# Designing a minibinder for a DUF4939 domain-containing protein

The target is a DUF4939 domain-containing protein from *Agaricus bisporus*.

Target sequence: MATGQQILDQLNAQQNLIAQLQQQLATLQNNQAQGPPGPQGPTRAPAPQPVVNVSHIDVAKPKIFSGEGRELNVFITACKIYLELKMADREPEDKITWILSYVQGGAAESWKENIMEMIEDNEEEAPASTEELFDSL

Starting minibinder: MDDDERRERREELKKKFAEAAKQAEDLMEHFMKTGGDDDFDDLFEEFTDTVVEILKLAKEIAA

Folding the sequences together gives this model.
């Protein structure tokens, strides 16, 4: 029940994100298809910006991951989408630290401690990207 | 980005929207049948990758 609901919630969130982007794209295409507007009557709201703006889209932060196998895919998915929407320009080290901040307890704790030790000791095996981090889960 | 490049990215984005819609539909159907198994997890990862690609294309068009 709970794990199934988490999966459905994530699917719905991704569909809603796509719908918002489709709406922004449709608005942009409509504005570009019009020529310069003619004189307008008294008082008109300013024309909306004809751009796609992903930064205005809200996305939920991932839920705390404690190592349950059923939750792994949902956790990774939520991280990937949030990172792309909100943190795309961050350095990989910052992204990795952010991901680890949502890992707490259960079977995941020893994995997290091992990753943090590799990073602190500057080991070659330490993940250099979010993809490498996710692959080690 | 010039108008030709922006148009090309929008066409690619339209293709990705169609792909994502299909993937979401298949995922919902698969989940209702199985409740989530290894095949579902693979499909979910593909859908997420498509969503991430959509986000990247949208940002390229906005830049």
């Amino acid at each position: 029940m709970a794990t199934g609901q988490q999966i459905l919630d994530q699917l719905n969130a991704q569909q809603n994100l796509i719908a918002q982007l489709q709406q922004q794209l449709a608005t942009l295409q409509n504005n570009q298809a019009q020529g310069p507007p003619g004189p307008q009557g008294p008082t008109r709201a300013p024309a909306p910006q004809p751009v796609v703006n992903v930064s205005h889209i809200d996305v939920a932060k991932p839920k705390i991951f404690s190592g349950e196998g059923r939750e792994l895919n949902v956790f990774i998915t939520a991280c990937k989408i949030y990172l792309e929407l909100k943190m795309a320009d961050r350095e990989p080290e910052d992204k990795i630290t952010w991901i680890l901040s949502y890992v707490q307890g259960g079977a995941a704790e020893s994995w997290k401690e091992n990753i943090m030790e590799m990073i602190e000791d500057n080991e070659e095996e330490a993940p250099a990207s979010t993809e490498e981090l996710f692959d080690s889960l | 980005m010039d108008d030709d490049e922006r148009r090309e990215r929008r066409e690619e984005l339209k293709k990705k929207f169609a792909e994502a819609a299909k993937q979401a539909e298949d995922l919902m159907e698969h989940f209702m049948k199985t409740g989530g198994d290894d095949d579902f997890d693979d499909l979910f990862e593909e859908f997420t990758d498509t969503v991430v690609e959509i986000l990247k294309l949208a940002k390229e068009i906005a830049a």

All structures and binding effects here come from computation, not measurement.

## Round 1: F31S

Problem: Is F31S predicted to be beneficial, detrimental or neutral?

Solution: Strongly detrimental. In the template, meaning the best design so far, Phe31 on the binder's first helix rests against target Gly4, Ile7 and Leu8. With serine, no reliable binding pose emerges. A small polar group probably cannot cover this greasy patch.

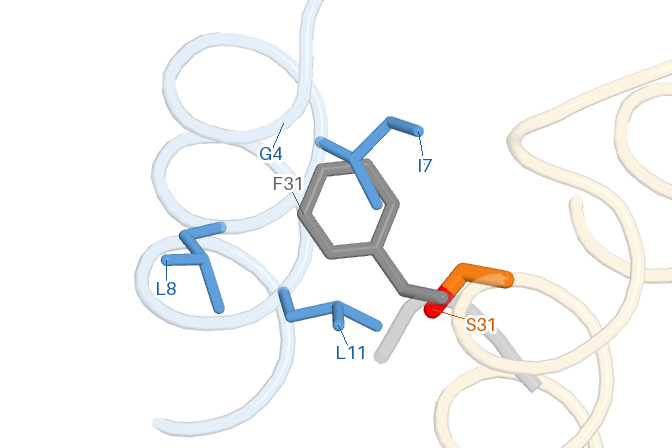
F31S beside target Gly4, Ile7 and Leu8, with the old side chain gray, the new one orange and target residues blue. The close-ups each come from a single predicted structure, whose polar contacts are dashed; only those that persist from model to model count as bonds in the text.

## Round 2: R10N

Problem: Is predicted binding lower or higher after R10N?

Solution: Neither; it is essentially the same. Arg10, on the first helix, hydrogen-bonds to target Gln32, whereas the shorter asparagine only grazes target Leu25. That bond apparently contributes little. The template keeps arginine.

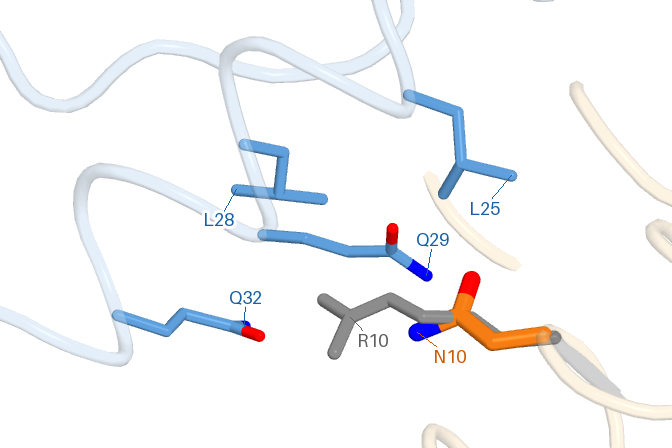
R10N near target Leu25 and Gln32.

## Round 3: F40L

Problem: My budget only covers variants predicted to improve binding. Does F40L qualify?

Solution: It doesn't; predicted binding goes down. Phe40, on the second helix, lies against target Ile7, and the leucine variant cannot be placed with confidence. Leucine is hydrophobic too, so the ring's size or shape may matter.

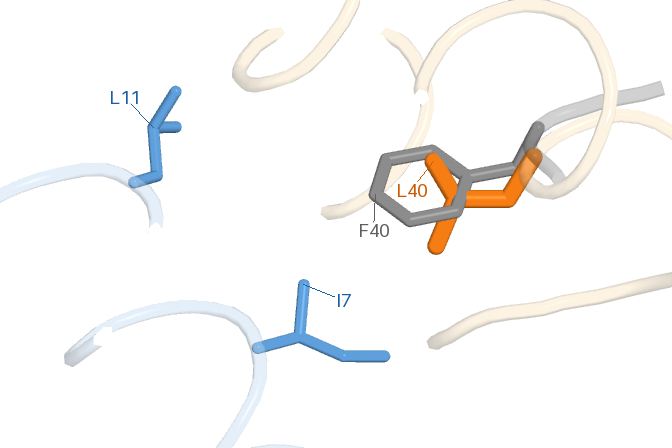
F40L beside target Ile7 and Leu11.

## Round 4: L55F

Problem: After L55F, how well is the binder expected to bind?

Solution: Probably far less well than before. Leu55, on the second helix, nestles among target Leu17, Glu84 and Leu85. Phenylalanine leaves the pose uncertain, perhaps because its rigid ring is too bulky for the space.

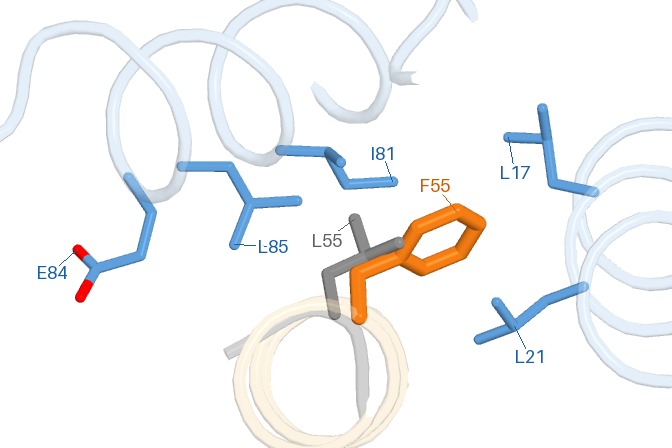
L55F among target Leu17, Glu84 and Leu85.

## Round 5: F40Y and A58S

Problem: Which label fits the predicted effect of F40Y with A58S: beneficial, detrimental or neutral?

Solution: Detrimental. In the template, Phe40 contacts target Ile7, while Ala58, further along the second helix, skims target Leu21, Val52 and Val54. Both substitutions add a hydroxyl near nonpolar surface, and no dependable pose results. This round cannot separate their effects.

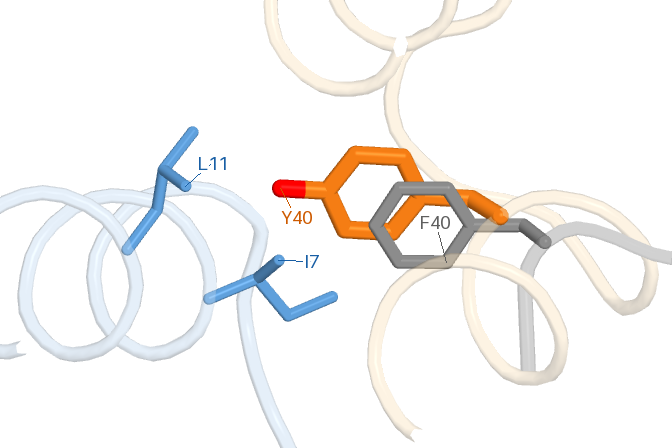
F40Y beside target Ile7 and Leu11.

## Round 6: V51L

Problem: Does V51L lower or raise predicted binding?

Solution: It lowers it. Binder Val51, midway along the second helix, sits against target Ile18 and Ile81. Leucine keeps both and reaches target Gln14, but its neighbors shift. Binder Leu55 trades target Leu17 for Ile81, and binder Thr48 and Val52 lose target Lys80 and Glu84, respectively. The longer side chain may crowd a snug site.

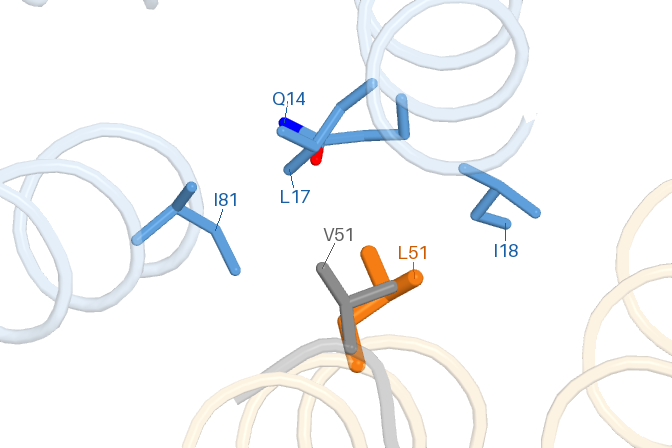
V51L among target Gln14, Ile18 and Ile81.

## Round 7: F44Y

Problem: Only predicted improvements are worth my budget. Does F44Y make the cut?

Solution: It doesn't; predicted binding is flat. Phe44, on the second helix, touches target Gln10, Leu11 and Thr77. Tyrosine holds on to Leu11 and Thr77, adds Asn73 and hydrogen-bonds to Gln10. Binder Lys14 also meets target Leu25. Polar neighbors seem to accommodate the hydroxyl without a net gain, so phenylalanine stays.

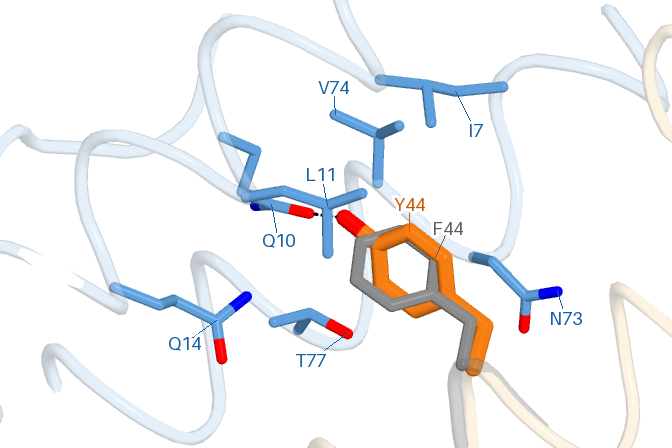
F44Y among target Gln10, Leu11, Asn73 and Thr77.

## Round 8: F47Y

Problem: How well should the binder bind after F47Y, according to the prediction?

Solution: Probably less well than before. Phe47, on the second helix, meets target Leu11, Gln14 and Ile18. Tyrosine loses Ile18, as does binder Val51, and binder Phe17 slips off target Leu25. The hydroxyl finds no hydrogen-bond partner on the target and may disturb the hydrophobic core of the interface.

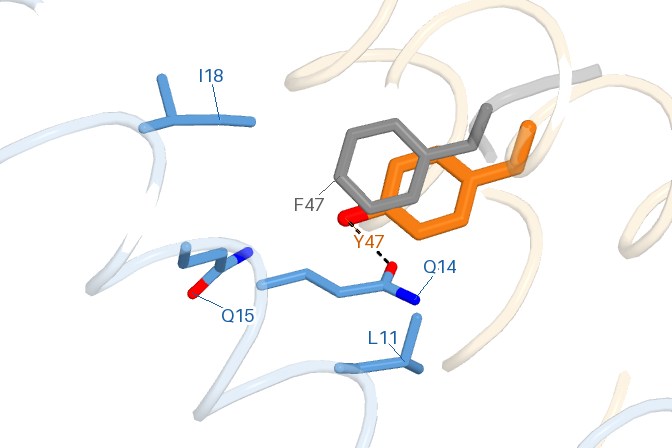
F47Y beside target Leu11, Gln14 and Ile18.

## Round 9: F40Y

Problem: On its own, is F40Y beneficial, detrimental or neutral for modelled binding?

Solution: Strongly detrimental. Phe40's contact with target Ile7 gives way to an uncertain pose, so this substitution does harm without A58S. With leucine also unfavorable, the position seems to need a ring that is wholly nonpolar.

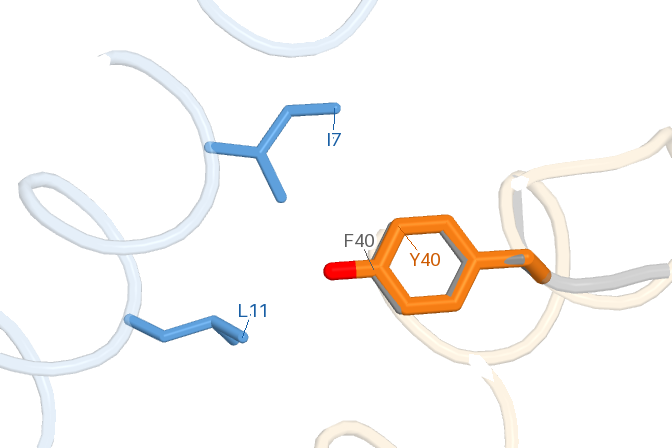
F40Y laid onto the earlier design's pose, beside target Ile7 and Leu11.

## Round 10: F44S

Problem: Is computed binding lower or higher with F44S?

Solution: Lower. Serine removes the ring that lies against target Gln10, Leu11 and Thr77, and the binder has no trustworthy placement. Since tyrosine is tolerated here, the likely cause is the lost bulk rather than the added hydroxyl.

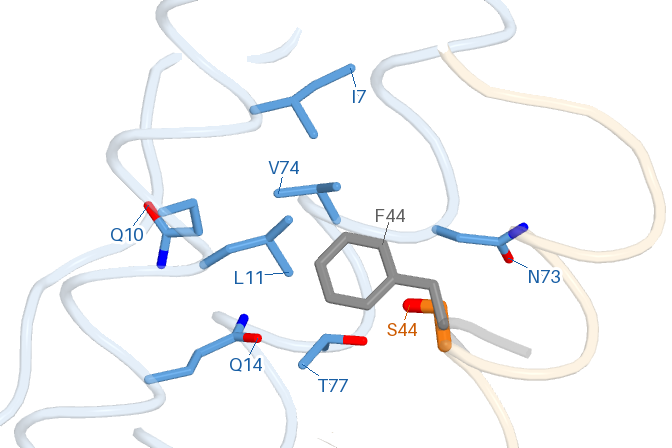
F44S among target Gln10, Leu11 and Thr77.

## Round 11: V52I

Problem: I can only afford variants with better predicted binding. Does V52I qualify?

Solution: It qualifies; predicted binding goes up. Binder Val52, on the second helix, leans on target Glu84, and isoleucine extends to Lys80 as well. Its extra carbon may cover more of the nonpolar stems of these charged residues.

The gain comes despite lost polar links: binder Asp41's backbone hydrogen bond with target Asn73, binder Thr48's hydrogen bond to target Thr77, and binder Asp49's salt bridge to target Lys80. V52I enters the template.

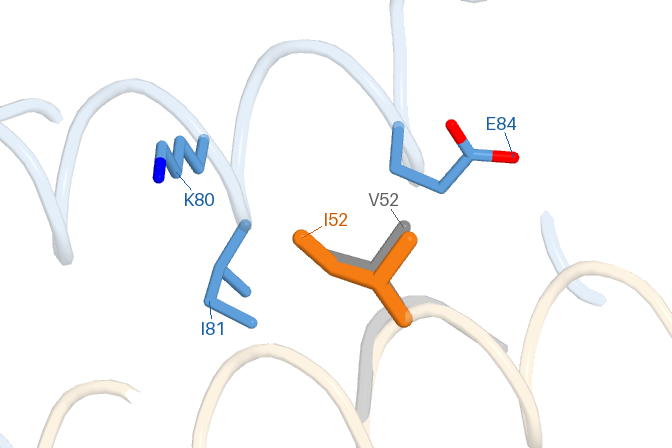
V52I beside target Lys80 and Glu84.

## Round 12: A62M

Problem: After A62M, how well is the binder predicted to bind?

Solution: Probably better than before. Ala62, near the end of the second helix, only brushes the target's Val51 and Val52. Methionine settles against target Gln24, Leu25, Val52 and Val54, while binder Leu13 and Leu55 pick up target Leu25 and Leu21, respectively. The long, flexible side chain appears to fill space that alanine leaves empty. A62M is carried forward.

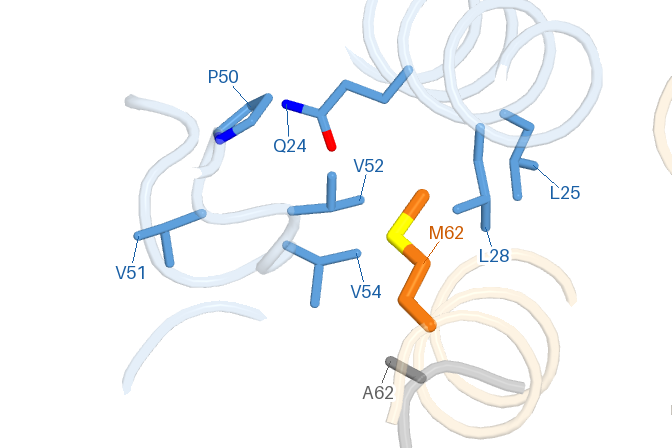
A62M among target Gln24, Leu25, Val52 and Val54.

## Round 13: F17Y

Problem: Choose a label for the predicted effect of F17Y: beneficial, detrimental or neutral.

Solution: Detrimental. Phe17, on the first helix, spans target Ile18, Leu21, Gln22 and Leu25. Tyrosine retains Ile18 and Gln22 but loses the leucines. Its hydroxyl probably shifts the ring away from this oily surface.

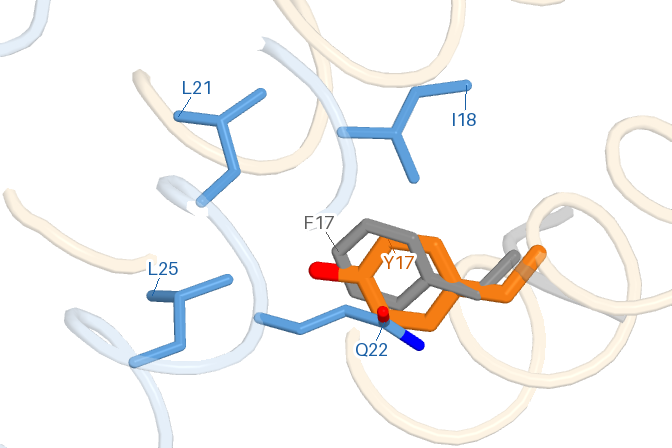
F17Y beside target Ile18, Leu21, Gln22 and Leu25.

## Round 14: L55I

Problem: Does predicted binding end up lower or higher after L55I?

Solution: Higher. In the current template, Leu55 touches target Leu17, Leu21 and Glu84. Isoleucine exchanges Leu21 for Leu85, and binder Lys59 loses its salt bridge to target Glu84. These contacts do not clearly explain the gain, though the result with phenylalanine also suggests a site sensitive to shape. L55I joins the template.

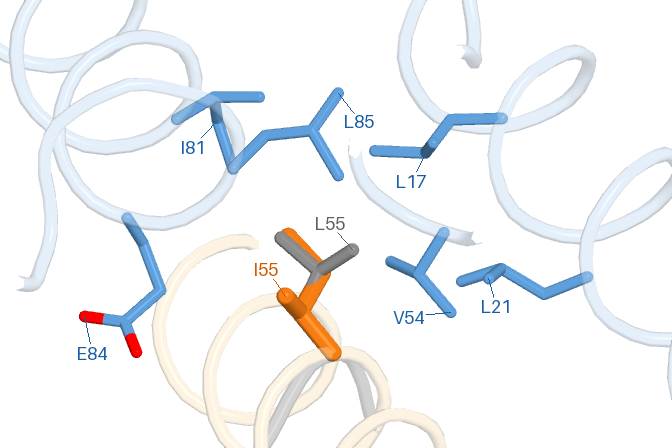
L55I among target Leu17, Leu21, Glu84 and Leu85.

## Round 15: A24R and V51W

Problem: My budget is reserved for predicted gains. Does A24R with V51W qualify?

Solution: It doesn't; predicted binding falls sharply. On the first helix, Ala24 touches target Gln15, whereas arginine hydrogen-bonds to target Asn12. At binder position 51, tryptophan keeps target Ile18, loses Ile81 and spreads over Gln14, Leu17 and Leu21.

Binder Phe44 gains contacts around target Thr77, but binder Leu27 loses target Leu11, and binder Met28 and Phe31 lose target Leu8. The added bulk may tilt the binder, although neither substitution can be blamed individually.

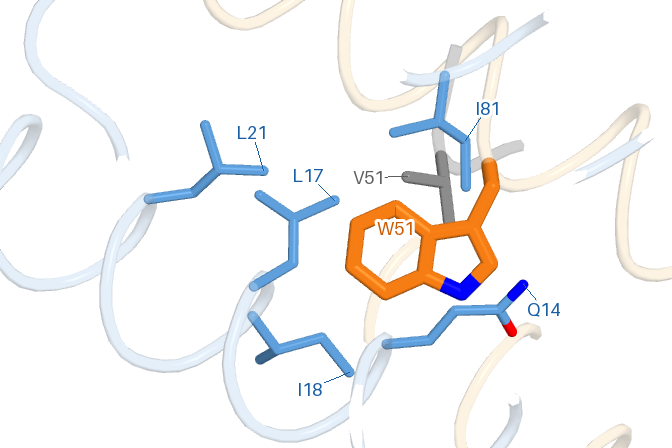
V51W among target Gln14, Leu17, Ile18, Leu21 and Ile81.

## Round 16: K56R and K59R

Problem: With K56R and K59R together, how well is the binder expected to bind?

Solution: Probably better than before. Late in the second helix, Lys56 rests on target Glu84, while Lys59 touches target Val54 and hydrogen-bonds to the backbone of target Glu84 and Leu85. The arginines preserve all of this, and each adds a salt bridge to Glu84. Their broad charged tips may reach the carboxylate more easily. Both enter the template, with their separate contributions unknown.

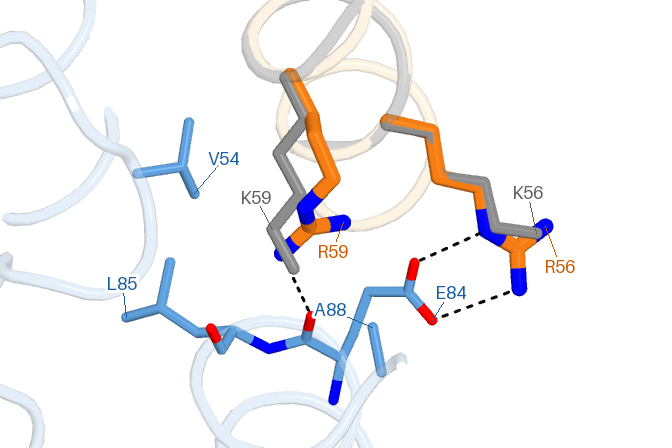
K56R and K59R near target Val54, Glu84 and Leu85.

## Round 17: V51M

Problem: Is V51M beneficial, detrimental or neutral in the prediction?

Solution: Strongly detrimental. Binder Val51 bridges target Ile18 and Ile81; methionine gives up Ile81 and reaches Gln14 and Leu17 instead. Binder Phe47 loses target Ile18. Binder Thr48 loses target Ile81 and moves its hydrogen bond from target Gln14 to Thr77, while binder Ile52 gains target Lys80 and Ile81. As with leucine, extra length seems to upset the surrounding fit.

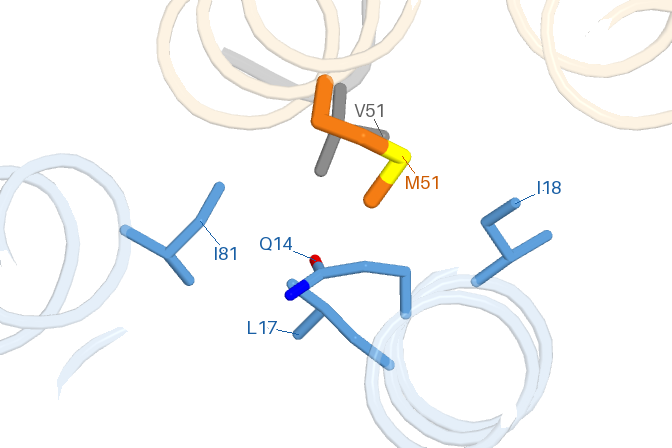
V51M among target Gln14, Leu17, Ile18 and Ile81.

## Round 18: V51T

Problem: Is modelled binding lower or higher after V51T?

Solution: Neither; it is essentially unchanged. Threonine preserves valine's contacts with target Ile18 and Ile81 and hydrogen-bonds to target Gln14. Meanwhile, binder Thr48 loses its own bond to Gln14, and binder Phe17 loses target Leu21. Threonine shares valine's compact, branched shape, which suggests that shape matters more than polarity here. Valine stays.

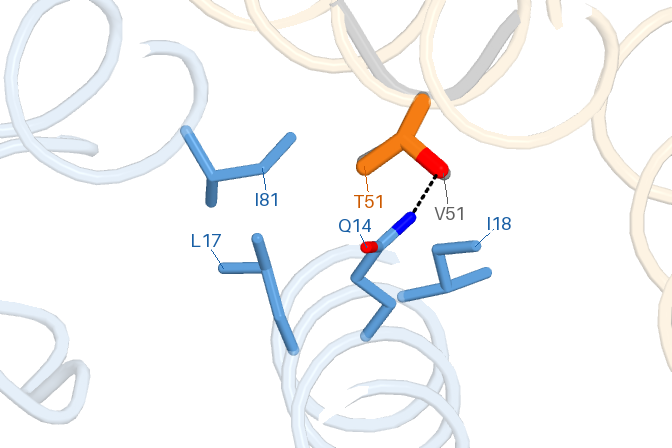
V51T among target Gln14, Ile18 and Ile81.

## Round 19: D41L

Problem: I will only pay for a predicted improvement. Does D41L qualify?

Solution: It doesn't; predicted binding is flat. Asp41, early in the second helix, touches and hydrogen-bonds to target Asn73. Leucine keeps the contact without the bond, which therefore looks dispensable. The template retains aspartate.

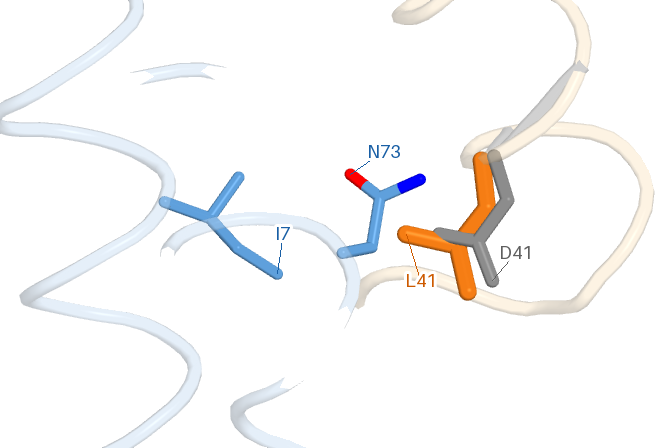
D41L near target Ile7 and Asn73.

## The final template

The best design is the one from round 16, carrying V52I, L55I, K56R, K59R and A62M. It is predicted to bind far better than the start, with a confidently modelled interface.

Final sequence: MDDDERRERREELKKKFAEAAKQAEDLMEHFMKTGGDDDFDDLFEEFTDTVIEIIRLAREIMA

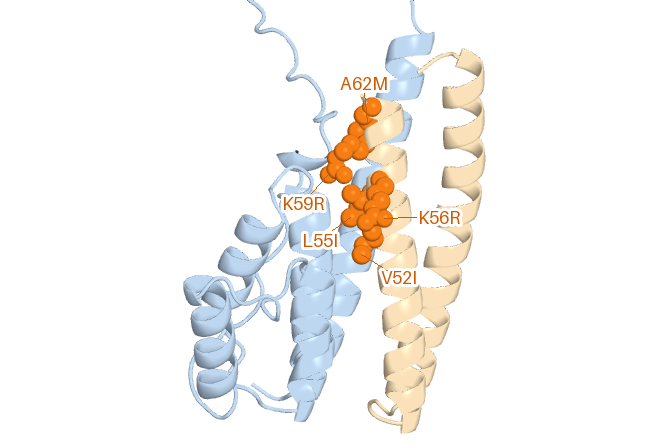
The final complex, with the target pale blue, the binder pale orange and side chains that differ from the start as orange spheres.

## What this target wants from a binder

The predictions favor aromatic cover for the hydrophobic stripe running from target Ile7 to Leu25, supplied by binder Phe17, Phe31, Phe40, Phe44 and Phe47. Position 44 tolerates tyrosine, probably because target Gln10 partners its hydroxyl.

On the second helix, they favor a compact valine or threonine at binder position 51, against target Ile18 and Ile81, and isoleucine at 52 and 55, beside target Glu84. Methionine at 62 reaches the patch around target Leu25, Val52 and Val54. Arginines at 56 and 59, tested only together, complement the charge of target Glu84. The hydrogen bonds from binder Arg10 and Asp41 appear optional.

The predictions argue against tyrosine at binder positions 17, 40 and 47, serine at 31 and 44, leucine at 40, longer side chains at 51, and phenylalanine at 55. Reaching more target residues seems to help only when the surrounding hydrophobic fit survives.